User: The target is the addiction module toxin RelE from Gammaproteobacteria: MANITQILQTPTFKKAVKKLHKNQKTDLDNAIKELMKEPLLGEQKKGDLSFLRVHKFKMVKQLTLLGYSYEDGTVTLELMALGSHENFYRDVKNIF

The starting binder is this nanobody: EVQLVESGGGVVQPGGSLRLSCAASGFTFSNYFMYWYRQAAGIERELIASIGIFGGTYYVDSVKGRFTISRDNSENTMYLQMNSLRAEDTGLYYCAKSRNGALAPGGPPPESDLVWGQGTLVTVSS

In silico complex, binder last:
Amino acid sequence: MANITQILQTPTFKKAVKKLHKNQKTDLDNAIKELMKEPLLGEQKKGDLSFLRVHKFKMVKQLTLLGYSYEDGTVTLELMALGSHENFYRDVKNIF
Amino acid sequence: EVQLVESGGGVVQPGGSLRLSCAASGFTFSNYFMYWYRQAAGIERELIASIGIFGGTYYVDSVKGRFTISRDNSENTMYLQMNSLRAEDTGLYYCAKSRNGALAPGGPPPESDLVWGQGTLVTVSS
Repeated sequence: MANITQILQTPTFKKAVKKLHKNQKTDLDNAIKELMKEPLLGEQKKGDLSFLRVHKFKMVKQLTLLGYSYEDGTVTLELMALGSHENFYRDVKNIF
Repeated sequence: EVQLVESGGGVVQPGGSLRLSCAASGFTFSNYFMYWYRQAAGIERELIASIGIFGGTYYVDSVKGRFTISRDNSENTMYLQMNSLRAEDTGLYYCAKSRNGALAPGGPPPESDLVWGQGTLVTVSS
């Protein structure tokens, strides 16, 4: 059973969050609530990105991708990237 | 040991302002959603505001526009700025955190999932 007690954030994720407006932060917090309850909800990526899970959600009506890592059976969720559908994978591959 | 200690309550006239504080210890404050509840005499505690890990806020309609919730993770402290106070705002104000990191989707968590402070009394009277 998932019992997330630790949230870590990469510098990339922190930069993305710093740019958000209040309504966007509310939607992000709601997405995090879902992941803390079901940390395997995001689609695990393949190949060089197999460390990454991606959760899709709406942030003020815009489809947004949240990249994170989680090992099943652990208590730590690491938030790695946040971005729009168009730029997300390019940015992730350039950074990680 | 988890501790939540509210302060800043007092007596104020209608239209006045108060700022409540909730000092937290015994857990990693920045990882938890935090809540303010209030309880008027003879009524169950009601959620009035919440603040998320990234600062997303929620307010019930009766306080929206008058109350502002905030948090300072470097000080392990949550705040409630209460402006334009009314007689119906009188009550005991509690801060709360989820017992575990997990939360139910949508809405306020069940009260059984919360850890509570002792409360600080706010009295609004002329």

Where do they meet?

Reply: The site spans the target's N-terminal strand and neighboring helices. Binder F54, in CDR2, sits in a largely hydrophobic pocket, while the backbone of binder residues 53 to 56 hydrogen-bonds to target D29. CDR1 and CDR3 add contacts around target I7 and K33. Numbering is sequential along each chain, not an antibody scheme. All structures and outcomes here are computed predictions, not laboratory measurements.

User: What happens with N31R/N100P?

Reply: Binder N31, in CDR1, rests on target I7, and N100, in CDR3, grazes target N3. The pair scores below the starting design, which remains the parent, the design that substitutions are made on. No reliable pose emerges, so contacts cannot explain the drop.

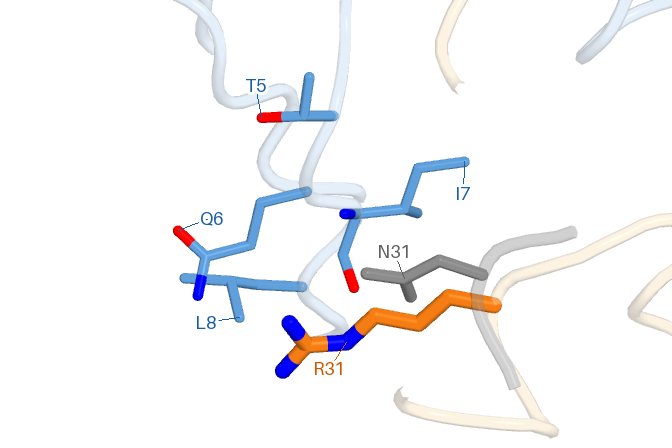
N31R near target T5, Q6, I7 and L8, with the old side chain gray, the new one orange and target residues blue. The close-ups each come from a single predicted structure, whose polar contacts are dashed; the text follows the consensus of the predictions, so the two can differ.

User: How about G101L?

Reply: G101, in CDR3, only brushes target I4 and M36. Predicted affinity rises, and this becomes the parent. L101 lies against target I4, T5 and I7, probably burying nonpolar surface that glycine, with no side chain, leaves exposed.

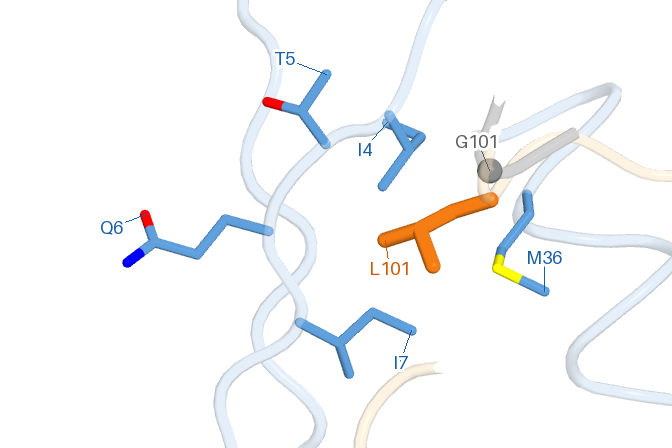
G101L with target I4, T5, Q6, I7 and M36.

User: And F54L/P105G?

Reply: Binder F54 contacts target Q9, F13, V17, L28, D29, I32 and L79, while P105, in CDR3, meets target E34. The pair comes out ahead in the prediction and is carried forward. L54 gives up target Q9 and L79 but keeps the rest, and binder I53 gains target I7 and I32. G105 skims target K33, which binder L103 releases. The smaller leucine may let CDR2 settle more snugly, though this round cannot separate the substitutions.

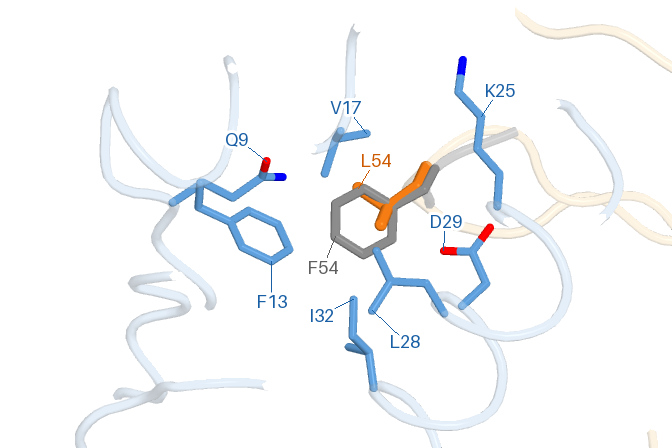
F54L among target F13, V17, L28, D29 and I32.

User: What does N31R/G56V do?

Reply: Binder N31 touches target I7, and G56 bonds through its backbone to target D29. The variant scores far below the parent and has no dependable pose. Valine may distort the CDR2 turn, but N31R could also be responsible.

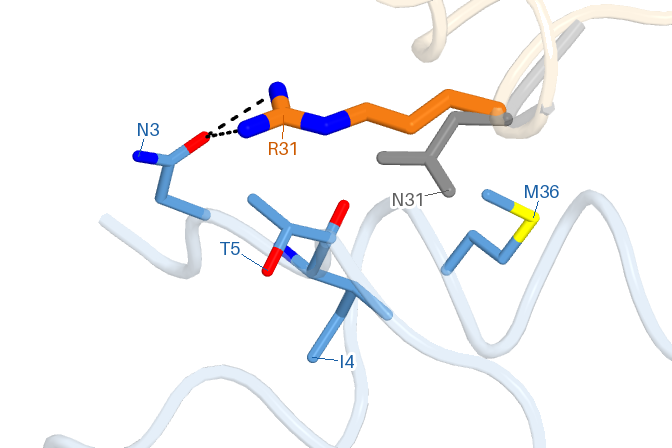
N31R near target N3, I4, T5 and M36, with the old binder laid onto the new pose.

User: What about F33I/P108S?

Reply: F33, in CDR1, covers target D29, K33 and M36, whereas P108, in CDR3, has no lasting contact. This pair is expected to hurt greatly, and the binder's placement becomes uncertain. Isoleucine may cover the helix less well than a flat ring, or losing proline may loosen CDR3.

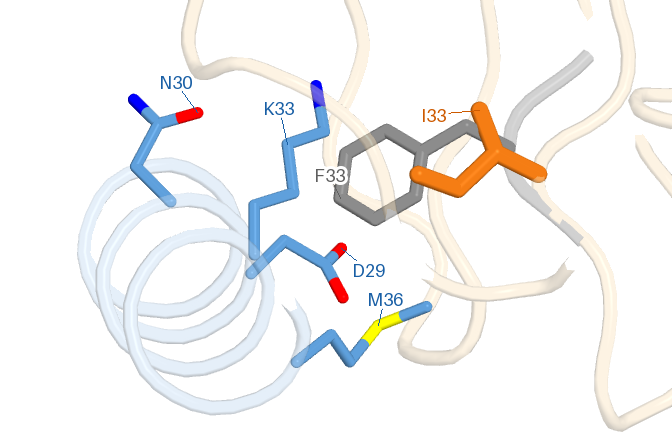
F33I beside target D29, N30, K33 and M36.

User: How does G55K fare?

Reply: The backbone of binder G55 hydrogen-bonds to target D29. Predicted affinity falls. K55 keeps that bond and gains no salt bridge, so the contacts offer no explanation; perhaps the turn prefers glycine's conformational freedom.

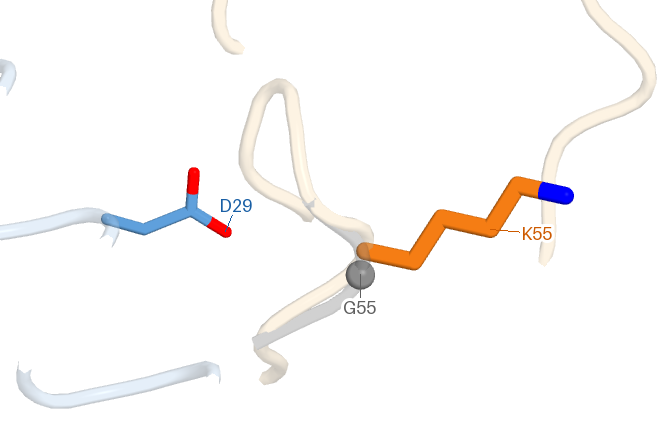
G55K next to target D29.

User: And N31V?

Reply: Binder N31 still leans on target I7. The variant is a much poorer predicted binder, without a trustworthy pose. Although valine looks like a natural partner for isoleucine, its branched shape or lack of a polar amide may unsettle CDR1.

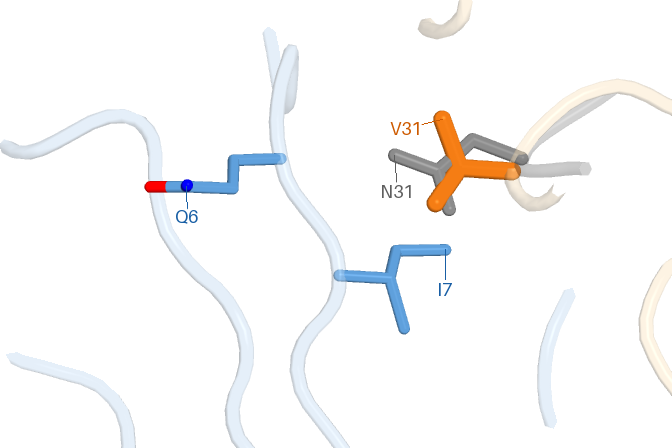
N31V beside target Q6 and I7.

User: What comes of L54H?

Reply: Binder L54 nestles among target F13, V17, L28, D29 and I32. Predicted affinity falls sharply, and no pose is convincing. Burying a polar ring in this mostly oily pocket is probably costly.

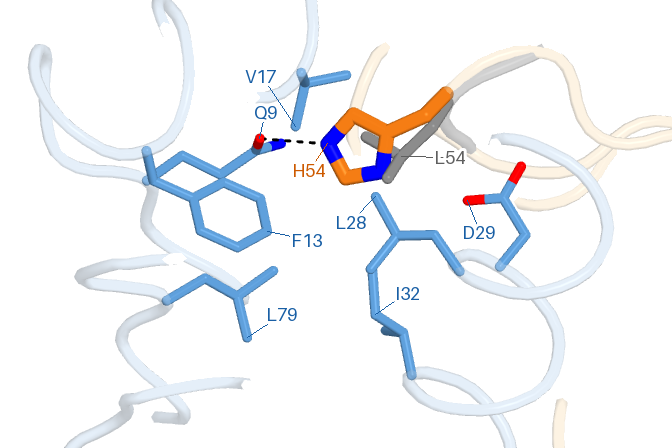
L54H among target F13, V17, L28, D29 and I32.

User: What about S98D/E111P?

Reply: Neither CDR3 residue touches the target consistently. The pair scores above the parent and replaces it. D98 lightly touches target K33, binder A104 now rests against that lysine, and P111 makes no steady contact. Charge attraction or a proline-stiffened loop could contribute, but neither substitution is tested alone.

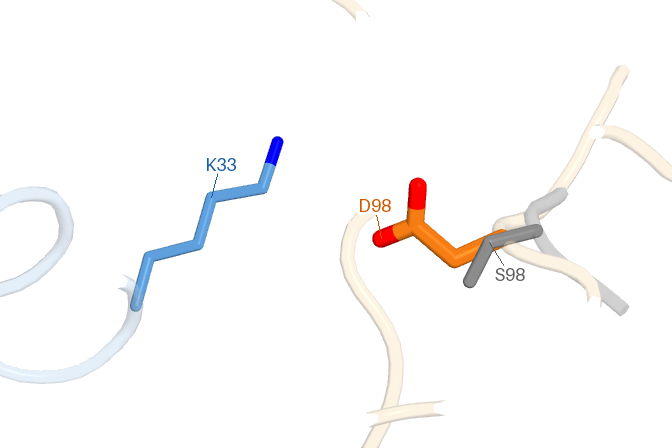
S98D near target K33.

User: How does L54F/L101G compare?

Reply: Binder L54 occupies the pocket, and L101 covers target I4, T5, I7 and M36. Restoring both starting residues comes out far behind in the prediction. G101 has no stable contact, and F54 reaches target Q9 and L79 but leaves V17. Binder N31 gains target T5 and Q6, yet binder I53, T57 and A104 lose their respective contacts with target I32, T26 and K33. Both an uncovered strand and a shifted CDR2 may matter.

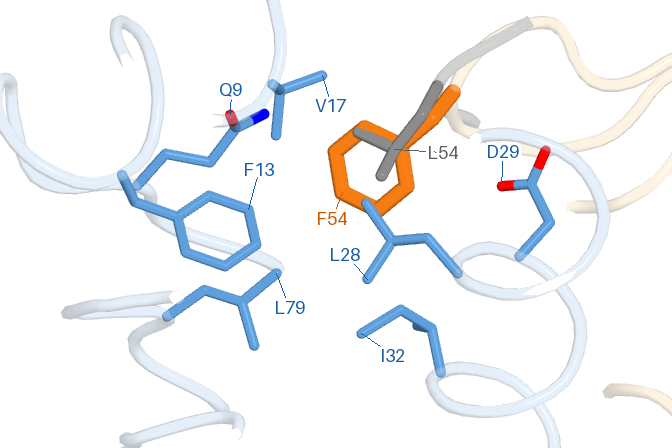
L54F with target Q9, F13, L28, D29, I32 and L79.

User: And L54F/A104P?

Reply: Binder L54 sits in the pocket, with A104 against target K33. The result scores well below the parent. P104 just grazes target K37, and although F54 adds target Q9 and L79, binder I53 again loses target I32. The ring may win its extra contacts at its neighbor's expense, though proline could share the blame.

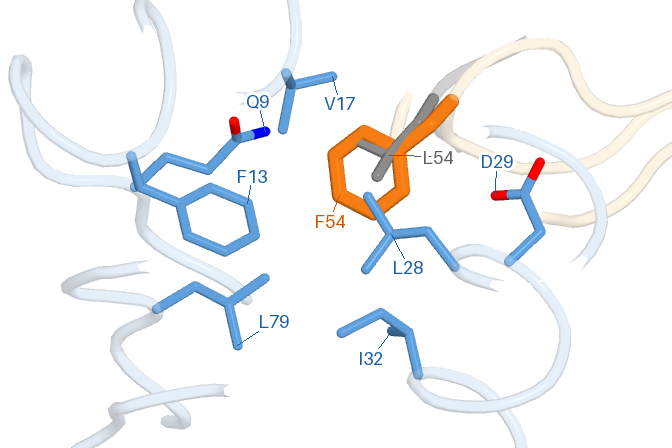
L54F surrounded by target Q9, F13, V17, I32 and L79.

User: What does I53P do?

Reply: Binder I53 touches target I7 and I32, and its backbone bonds to target D29. This substitution is expected to hurt badly. P53 merely rests against D29, and binder L101 loses target I4, though A104 gains target K37. Proline has no backbone NH to donate, which likely explains the missing hydrogen bond.

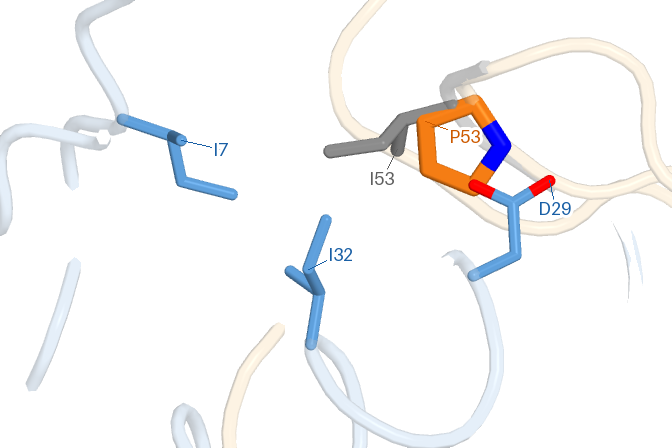
I53P with target I7, D29 and I32.

User: How about L54V/G56E?

Reply: Binder L54 fills the pocket, while G56 helps hold target D29. Predicted affinity falls steeply, and the pose is unresolved. Valine may be too short, and glutamate may repel D29 or strain the turn.

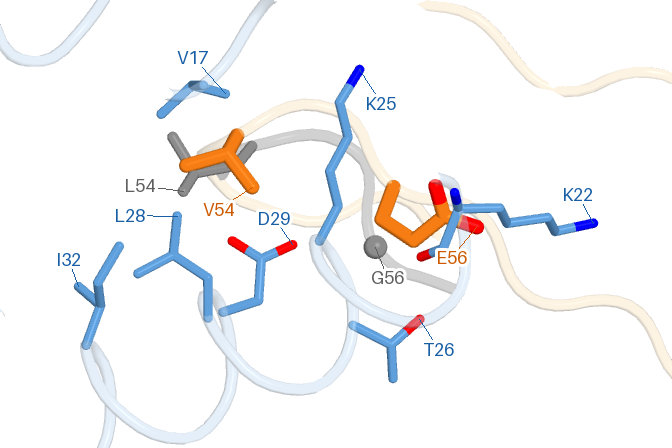
L54V/G56E near target V17, K25, T26, L28, D29 and I32.

User: What happens with F33W/A104V?

Reply: Binder F33 lies over target D29, K33 and M36, and A104 also meets K33. The pair comes out behind in the prediction. Both positions keep those contacts and W33 adds target I32, but binder Y35 loses its hydrogen bond to target K33. Extra bulk may crowd the lysine.

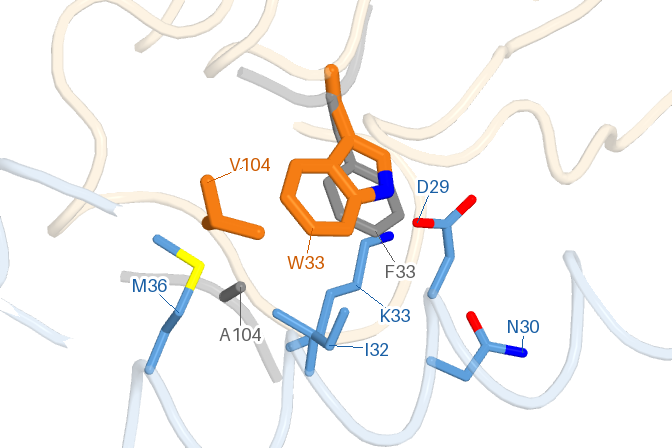
F33W/A104V beside target D29, I32, K33 and M36.

User: And F33W alone?

Reply: Binder F33 starts on the same three target residues. This too is a poorer predicted binder than the parent. W33 retains them, but binder I53 loses target I32. Tryptophan is thus unfavorable even without A104V, plausibly because it displaces neighboring contacts.

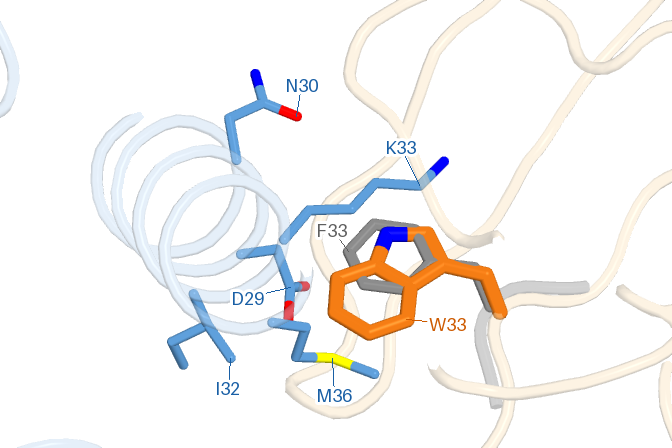
F33W beside target D29, I32, K33 and M36.

User: What about L54F/P110G?

Reply: Binder L54 is in the pocket, and P110, in CDR3, has no persistent contact. The variant scores far below the parent. F54 reaches target Q9 and L79, while binder I53, T57 and A104 lose target I32, T26 and K33, respectively. Every L54F variant loses the I32 contact, which points toward the ring, although glycine may also loosen CDR3.

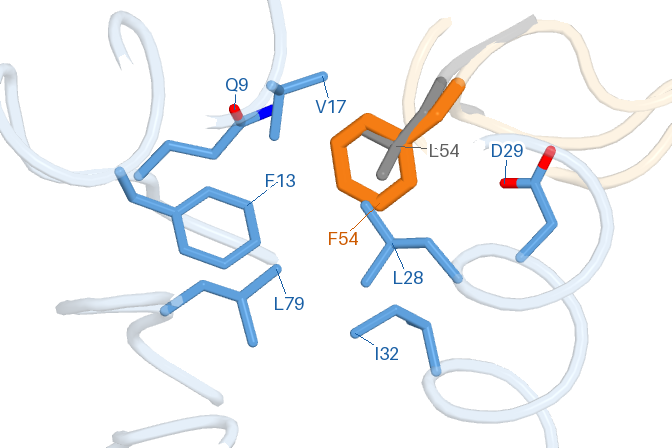
L54F amid target Q9, F13, V17, L28, I32 and L79.

User: Which design is best overall?

Reply: The one carrying F54L/S98D/G101L/P105G/E111P scores far above the start and has a confidently predicted interface. Its sequence is: EVQLVESGGGVVQPGGSLRLSCAASGFTFSNYFMYWYRQAAGIERELIASIGILGGTYYVDSVKGRFTISRDNSENTMYLQMNSLRAEDTGLYYCAKDRNLALAGGGPPPPSDLVWGQGTLVTVSS

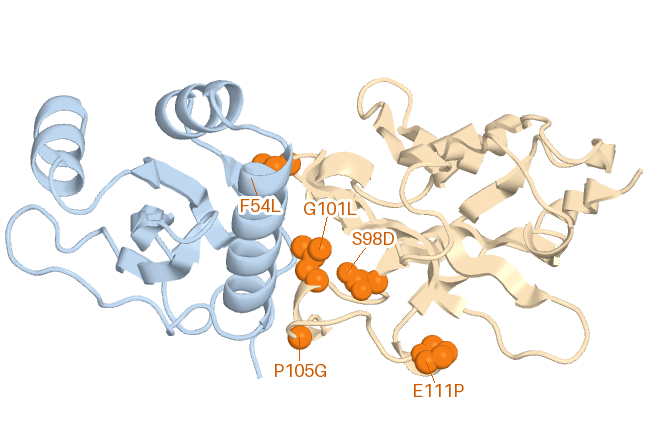
The whole final complex, with the target pale blue, the binder pale orange and side chains that differ from the start as orange spheres.

User: So what does this target want from a binder?

Reply: The predictions favor a CDR2 whose backbone grips target D29 and T26, with I53 against target I7 and I32, leucine at 54 in the hydrophobic pocket, and glycines at 55 and 56. They favor a nonpolar side chain at binder 101 to cover target I4, T5, I7 and M36; leucine there is the one gain traced to a single substitution. Around target K33, the preferred binder has F33, a hydrogen-bonding Y35, a small A104 and an acidic D98, although support for D98 is shared with P111.

They disfavor histidine at binder 54, proline at 53, lysine at 55, tryptophan at 33 and valine in place of N31. Paired substitutions also argue, less directly, against phenylalanine or valine at 54, arginine at 31, isoleucine at 33 and replacing G56. Above all, they favor side chains that fit their own patch while leaving their neighbors' contacts intact.